User: How can a binder grip a surface where small hydrophobic patches lie among exposed backbone, glutamines and charged side chains? My target is alkylmercury lyase from Sinomonas, and my binder is a nanobody.

Target: MRFPPTIHVLYIEDCPNWEGALRLARDAAWSAGAAEVDVLATEVSTPQQAAQLGFAGSPTILVAGRDPFPGVRSPALKCRVFQTSGGPSGLPDRGQLVQAIRTAIAA

Starting nanobody: EVQLVESGGGLVQAGGSLRLSCAASGSISGENIMGWYRQAPGKQRVVVASIIGDGTADYSNSVKGRFTISRDNAKNTVYLQMNSLKPEDTAVYYCWLVLIGEGDYWGQGTQVTVSS

A model of the two together, with the target as the first chain:
Amino acid sequence: MRFPPTIHVLYIEDCPNWEGALRLARDAAWSAGAAEVDVLATEVSTPQQAAQLGFAGSPTILVAGRDPFPGVRSPALKCRVFQTSGGPSGLPDRGQLVQAIRTAIAA
Amino acid sequence: EVQLVESGGGLVQAGGSLRLSCAASGSISGENIMGWYRQAPGKQRVVVASIIGDGTADYSNSVKGRFTISRDNAKNTVYLQMNSLKPEDTAVYYCWLVLIGEGDYWGQGTQVTVSS
Repeated sequence: MRFPPTIHVLYIEDCPNWEGALRLARDAAWSAGAAEVDVLATEVSTPQQAAQLGFAGSPTILVAGRDPFPGVRSPALKCRVFQTSGGPSGLPDRGQLVQAIRTAIAA
Repeated sequence: EVQLVESGGGLVQAGGSLRLSCAASGSISGENIMGWYRQAPGKQRVVVASIIGDGTADYSNSVKGRFTISRDNAKNTVYLQMNSLKPEDTAVYYCWLVLIGEGDYWGQGTQVTVSS
């Protein structure tokens, strides 16, 4: 039996959006039918860790190991800007995250 | 394509120790994260610990100081040393592996029961 996808939030402490990203990811997982598995939060402390984890700025949200949002992977420990329907934001569109999780469930 | 086999679960008295092992086999290429989740009856499956390829580990607050995660990259094996066990640690423990950019995998779980 295939379990629901893992959801990982990669962050750096100095960026203010990581708690919001956790709440968003948990809410999106609930909406997508994947709430039985908690979201993993992982602090990224070095450029080497960033490269190993597929980091694209804080927060990076991986759904089953994949970042569903446009961006450039970077070992730089910096805050991320998402291009959303409402303009640039420190968090991604909720609906896009819900859809990414649903797609991972169907896979 | 990746298979995970857990071992080391069982029944232990409170205050005791257990060591879980999880061997990953199959097509494991590239960066990955390994770790452990646990699920108590009727509860959400929650993270216990995770570890990346350089050995950097992260722990939930409920196990920090009592549990130690480690990995042997040559054997693609992750371990969980569980000390000072409490009845609250009773759960099915699941090994997991995330292949970055590719996907995630779960073991079938191993039961840990801590009696008072």

Reply: It needs to cover those patches while finding partners for the polar groups it takes out of water. All structures and effects here come from comparing computed models, with nothing measured. Numbering is sequential along each chain, not by an antibody scheme.

At the start, the nanobody's framework covers target Phe3, Val37 and Leu40. CDR1 and CDR2 meet the target helix bearing Gln52 and Leu53, while CDR3 hydrogen-bonds to target Thr6 and the loop from Ala64 to Arg66.

User: Is the D54Q variant better, worse or the same as the starting design for binding?

Reply: Far worse, by prediction. Asp54 in CDR2 only grazes target Gln49 and Gln52, yet with the longer, neutral glutamine the nanobody cannot be placed reliably. Such light contacts do not explain so large a loss.

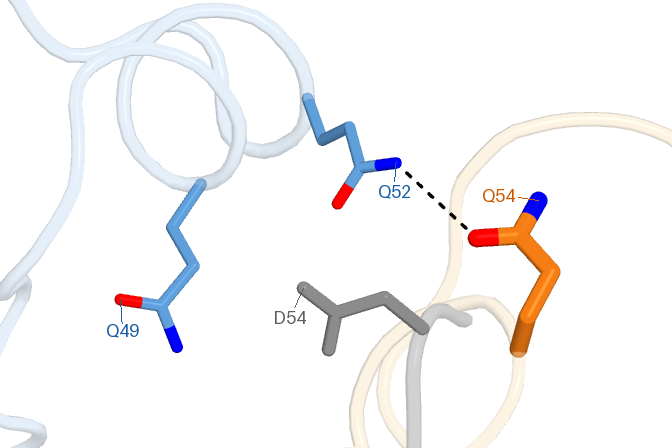
D54Q beside target Gln49 and Gln52, with the old side chain gray, the new one orange and target residues blue. The close-ups each come from a single predicted structure, whose polar contacts are dashed; a bond that most other predictions lack is treated as absent in the text.

User: Classify I100V+D104I as affinity-enhancing, affinity-reducing or neutral.

Reply: Strongly affinity-reducing, as modelled. In CDR3, Ile100 rests against target Leu53, while Asp104 hydrogen-bonds to target Thr6 and touches Ala64. Valine shortens a hydrophobic side chain, isoleucine removes a polar one, and no dependable complex emerges. Either substitution could be responsible.

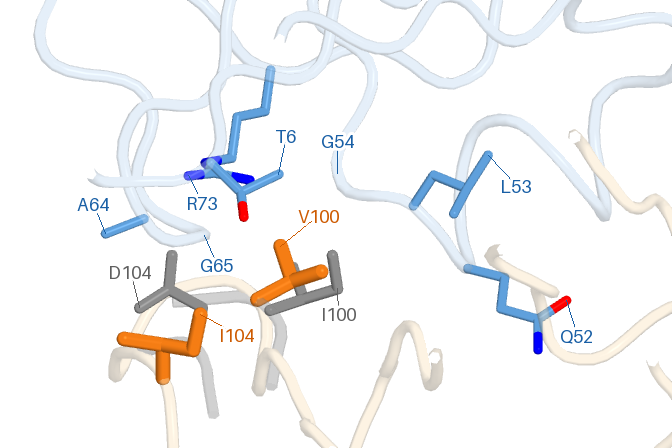
I100V+D104I, with target residues including Thr6, Leu53 and Ala64.

User: Where does V98A land relative to the running best?

Reply: Far below it in the predictions, so the starting design stays. Val98 in CDR3 sits against target Thr6, and with alanine the binding arrangement becomes uncertain. Losing two methyl groups may leave a gap in the packing.

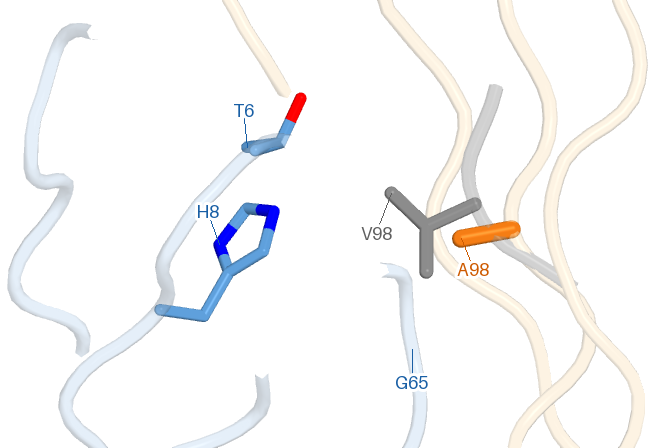
V98A near target Thr6, His8 and Gly65.

User: Is L99R better, worse or the same?

Reply: Far better in predicted binding, and it becomes the running best. Leucine and arginine at this CDR3 position both merely brush target Gly65. Elsewhere, binder Ile52 shifts from target Gln49 to Gln52, and binder Thr56 loses its hydrogen bond to Gln49. These changes do not clearly account for the gain.

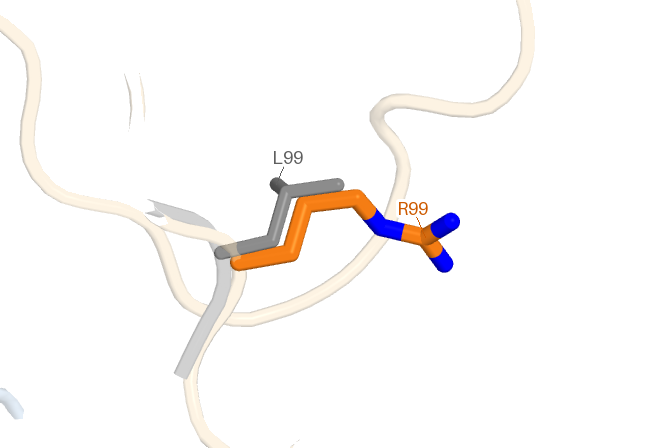
L99R, with no target residue close enough to draw.

User: With Arg99 carried forward, how would you classify I100Y?

Reply: As sharply reducing predicted affinity. Binder Ile100 meets target Leu53, a natural pairing of aliphatic side chains, whereas the tyrosine variant has no trustworthy placement. Its broad ring and hydroxyl may not fit that space.

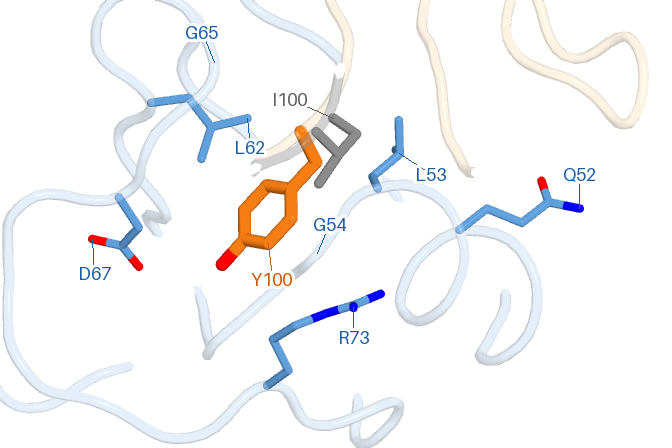
I100Y amid target residues including Leu53, Leu62 and Arg73.

User: Where does D54K land?

Reply: Far below the running best, as computed. Binder Asp54 now hydrogen-bonds to target Gln48 and lies against Gln52, and lysine leaves the complex unresolved. Since glutamine also fares badly, a short, negatively charged side chain may be what suits this spot.

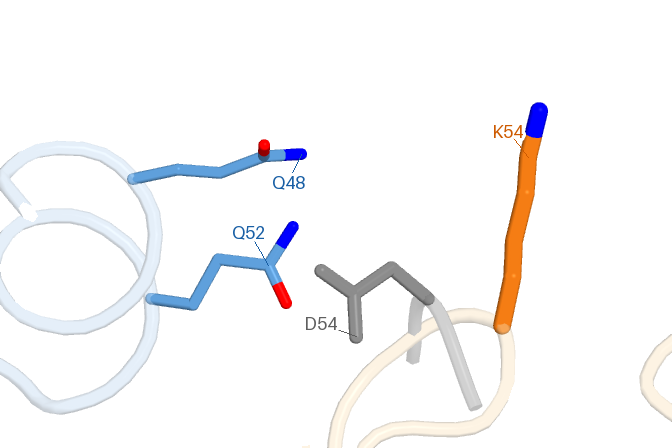
D54K laid onto the earlier design's pose, beside target Gln48 and Gln52.

User: Is G103Y better, worse or the same?

Reply: Predicted to be much worse. Gly103 in CDR3 makes only faint contact with target Ala64 in the running best, and tyrosine yields no convincing docking. The loop may need glycine's small size or backbone freedom.

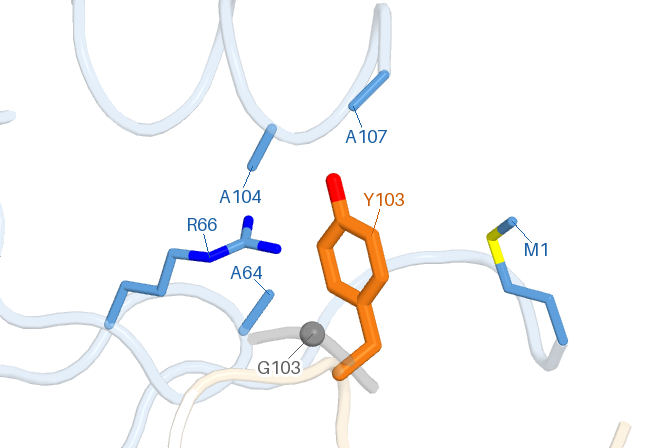
G103Y, with target residues including Met1, Ala64 and Arg66.

User: Is G101D affinity-enhancing, affinity-reducing or neutral?

Reply: Affinity-enhancing in the model, so it joins L99R in the running best. The backbone of binder Gly101 hydrogen-bonds to target Gly65 and Arg66. Aspartate keeps those bonds and adds a salt bridge to target Arg73, which probably explains the gain, although binder Tyr94 loses contact with target Phe3.

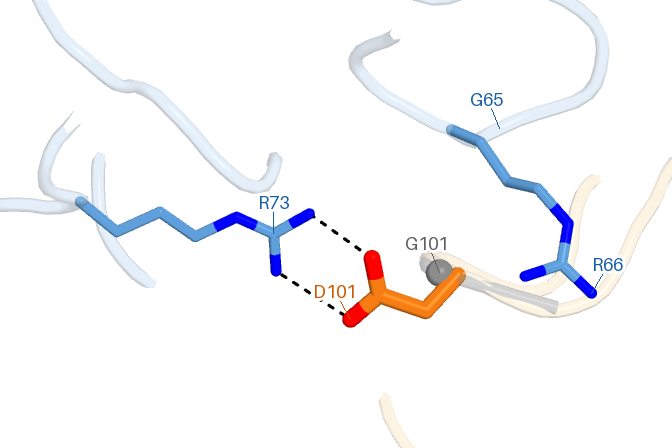
G101D beside target Gly65, Arg66 and Arg73.

User: Where does W96S+V98H fall against that design?

Reply: Far below it, by prediction. Binder Trp96 covers target Thr6 and Leu40, while binder Val98 now lightly touches target Thr6, Ala64 and Gly65. With both replaced, no reliable binding mode appears. Losing the large aromatic surface is a plausible cause, but the histidine could matter too.

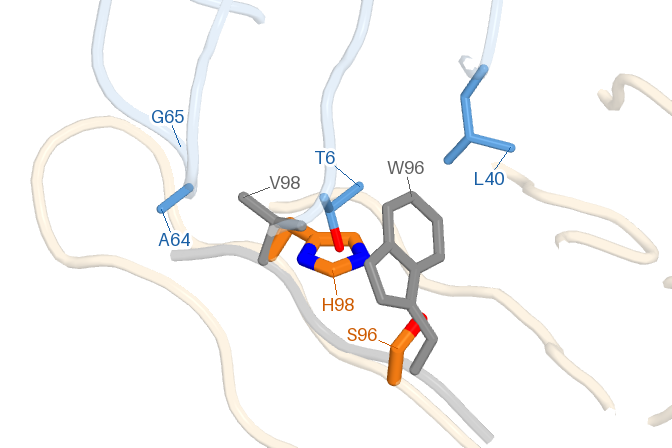
W96S+V98H near target Thr6, Leu40, Ala64 and Gly65.

User: Is V98T better, worse or the same?

Reply: Far worse, as modelled. Threonine turns valine's light contact with target Thr6 into a hydrogen bond, and new contacts appear elsewhere with target His8, Asp38 and Gln49. However, framework Tyr37, Gln39 and Gln44 lose interactions with target Val37, Glu36 and Ala35, respectively.

Together with V98A, this suggests that valine's bulk and nonpolar character both help seat the nanobody. An added hydrogen bond need not improve the interface as a whole.

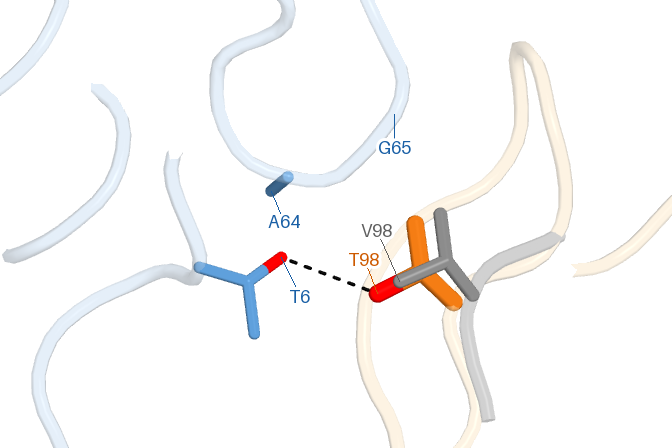
V98T beside target Thr6, Ala64 and Gly65.

User: Classify the I33V variant.

Reply: Neutral for predicted affinity, so Ile33 stays. This CDR1 residue leans on target Leu53, and the shorter valine scarcely reaches it. The extra carbon apparently contributes little.

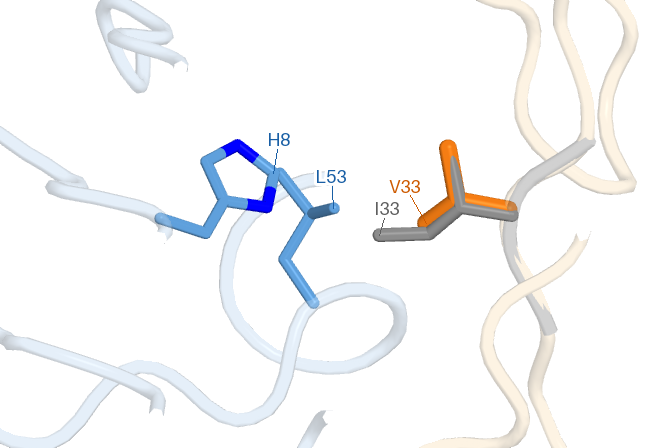
I33V near target His8 and Leu53.

User: Where does E31R+G53T land?

Reply: Above the running best in the predictions, and both substitutions are carried forward. In CDR1, Arg31 keeps glutamate's contact with target Gln52 and adds a hydrogen bond to the backbone of target Ala51, despite approaching the target's similarly charged Arg73. In CDR2, Thr53 skims target Gln52 as glycine does, while binder Asp54 stops resting against that glutamine.

Arginine can donate to a backbone carbonyl where glutamate cannot, which may help, but the pair shares the credit.

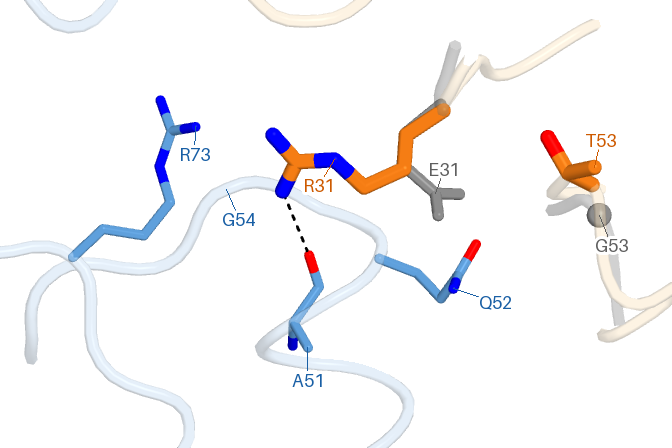
E31R+G53T with target Ala51, Gln52, Gly54 and Arg73.

User: Is D101E better, worse or the same?

Reply: About the same, as computed, and Asp101 stays. Glutamate preserves the backbone's hydrogen bonds to target Gly65 and Arg66, along with the salt bridge to Arg73. Negative charge seems to matter more here than length.

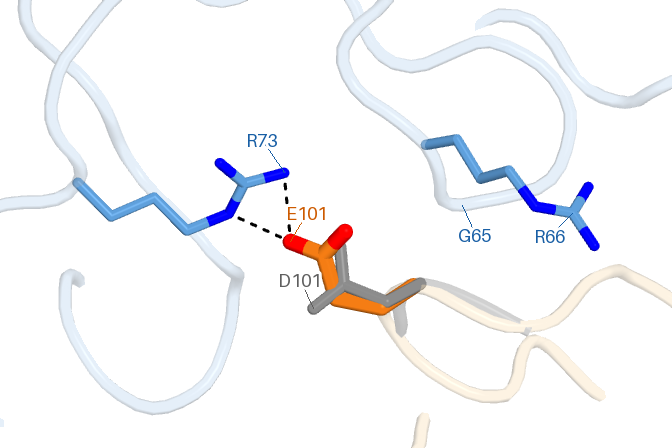
D101E beside target Gly65, Arg66 and Arg73.

User: How would you classify I100R?

Reply: Strongly affinity-reducing, by prediction. Binder Ile100 gives target Leu53 a hydrophobic partner, and with arginine the model finds no settled position for the nanobody. Taken with the tyrosine result, this suggests a need for a compact, nonpolar side chain.

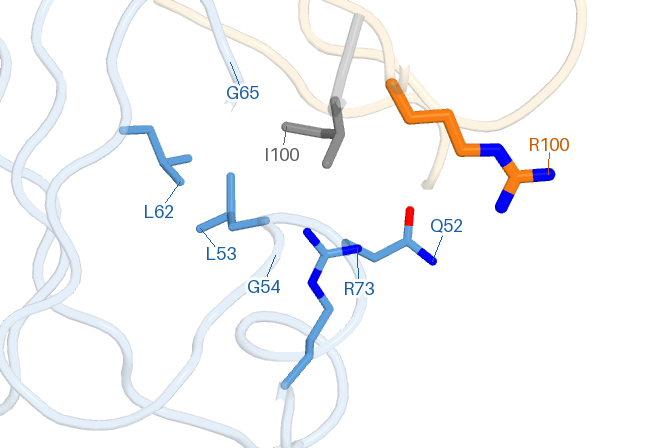
I100R laid onto the earlier design's pose, with target residues including Leu53, Leu62 and Arg73.

User: Where does D58E land?

Reply: On par with the running best in the model, so it is not kept. Asp58 in CDR2 hardly reaches target Thr42, whereas glutamate lies against it and forms a hydrogen bond. The cost of desolvating and ordering the longer side chain may cancel that benefit.

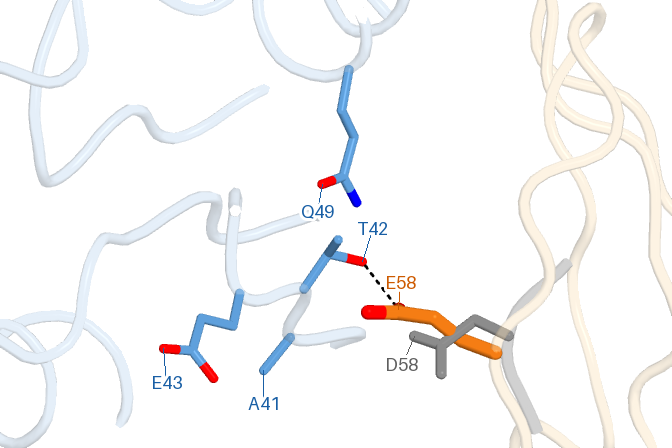
D58E near target Ala41, Thr42, Glu43 and Gln49.

User: Is R31L better, worse or the same?

Reply: Worse in predicted binding. Binder Arg31 engages target Ala51 and Gln52, while leucine makes no lasting contact. Binder Asp54 and Asp104 gain contacts with target Gln52 and Thr6, respectively, apparently without compensating. Since binder Thr53 is unchanged, this supports a role for the arginine, probably through its reach and hydrogen bonding.

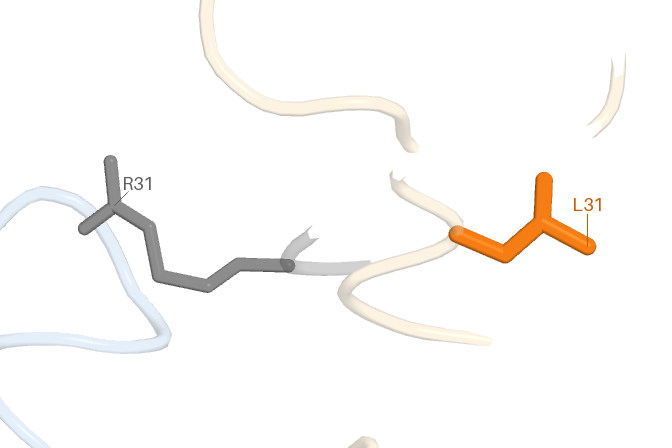
R31L with the old binder laid onto the new pose and no target residue close enough to draw.

User: Is R99I affinity-enhancing, affinity-reducing or neutral?

Reply: Neutral, as predicted, so Arg99 stays. Both residues only graze target Gly65, though with isoleucine binder Gly103 loses a backbone hydrogen bond to target Ala64. The earlier gain from L99R is therefore unlikely to depend on positive charge. Replacing leucine may affect the loop's shape, but the contacts leave that open.

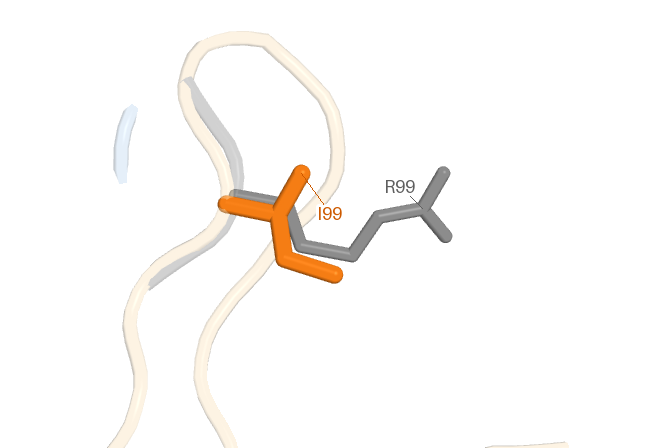
R99I, with no target residue near enough to be shown.

User: Which design comes out best overall?

Reply: The one carrying E31R+G53T+L99R+G101D. It is predicted to bind far better than the start, with a confidently modelled interface.

Its sequence: EVQLVESGGGLVQAGGSLRLSCAASGSISGRNIMGWYRQAPGKQRVVVASIITDGTADYSNSVKGRFTISRDNAKNTVYLQMNSLKPEDTAVYYCWLVRIDEGDYWGQGTQVTVSS

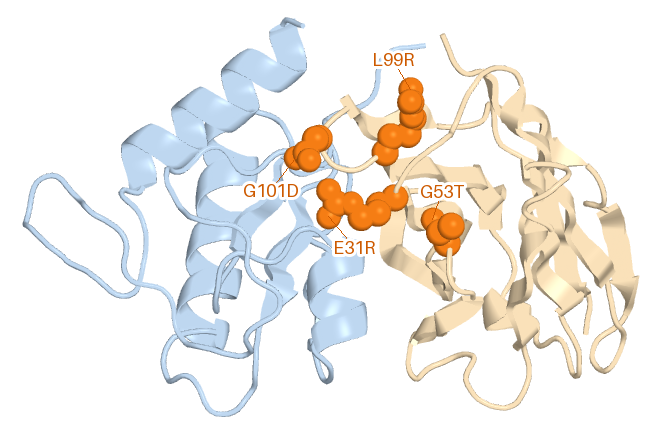
The whole final complex, with the target pale blue, the binder pale orange and side chains that differ from the start as orange spheres.

User: What does this target want from a binder?

Reply: The predictions favor a hydrophobic footing edged with hydrogen bonds. Framework Tyr37, Arg45, Val47 and Trp106 cover target Phe3, Val37 and Leu40, although no variant tests them.

In CDR3, they favor valine at 98, isoleucine at 100 against target Leu53, either acidic residue at 101 facing target Arg73, and glycine at 103. Binder Trp96 and Asp104 by target Thr6 look worth keeping, though each is changed only in a pair. At binder position 99, arginine and isoleucine serve about equally, and leucine looks less suitable.

Along the target helix, the models prefer binder Asp54 near target Gln48 and binder Arg31, introduced with Thr53, reaching the backbone of target Ala51. They tolerate conservative substitutions at binder positions 33 and 58. They disfavor leucine at 31, glutamine or lysine at 54, a smaller or polar residue at 98, tyrosine or arginine at 100, and a bulky ring at 103.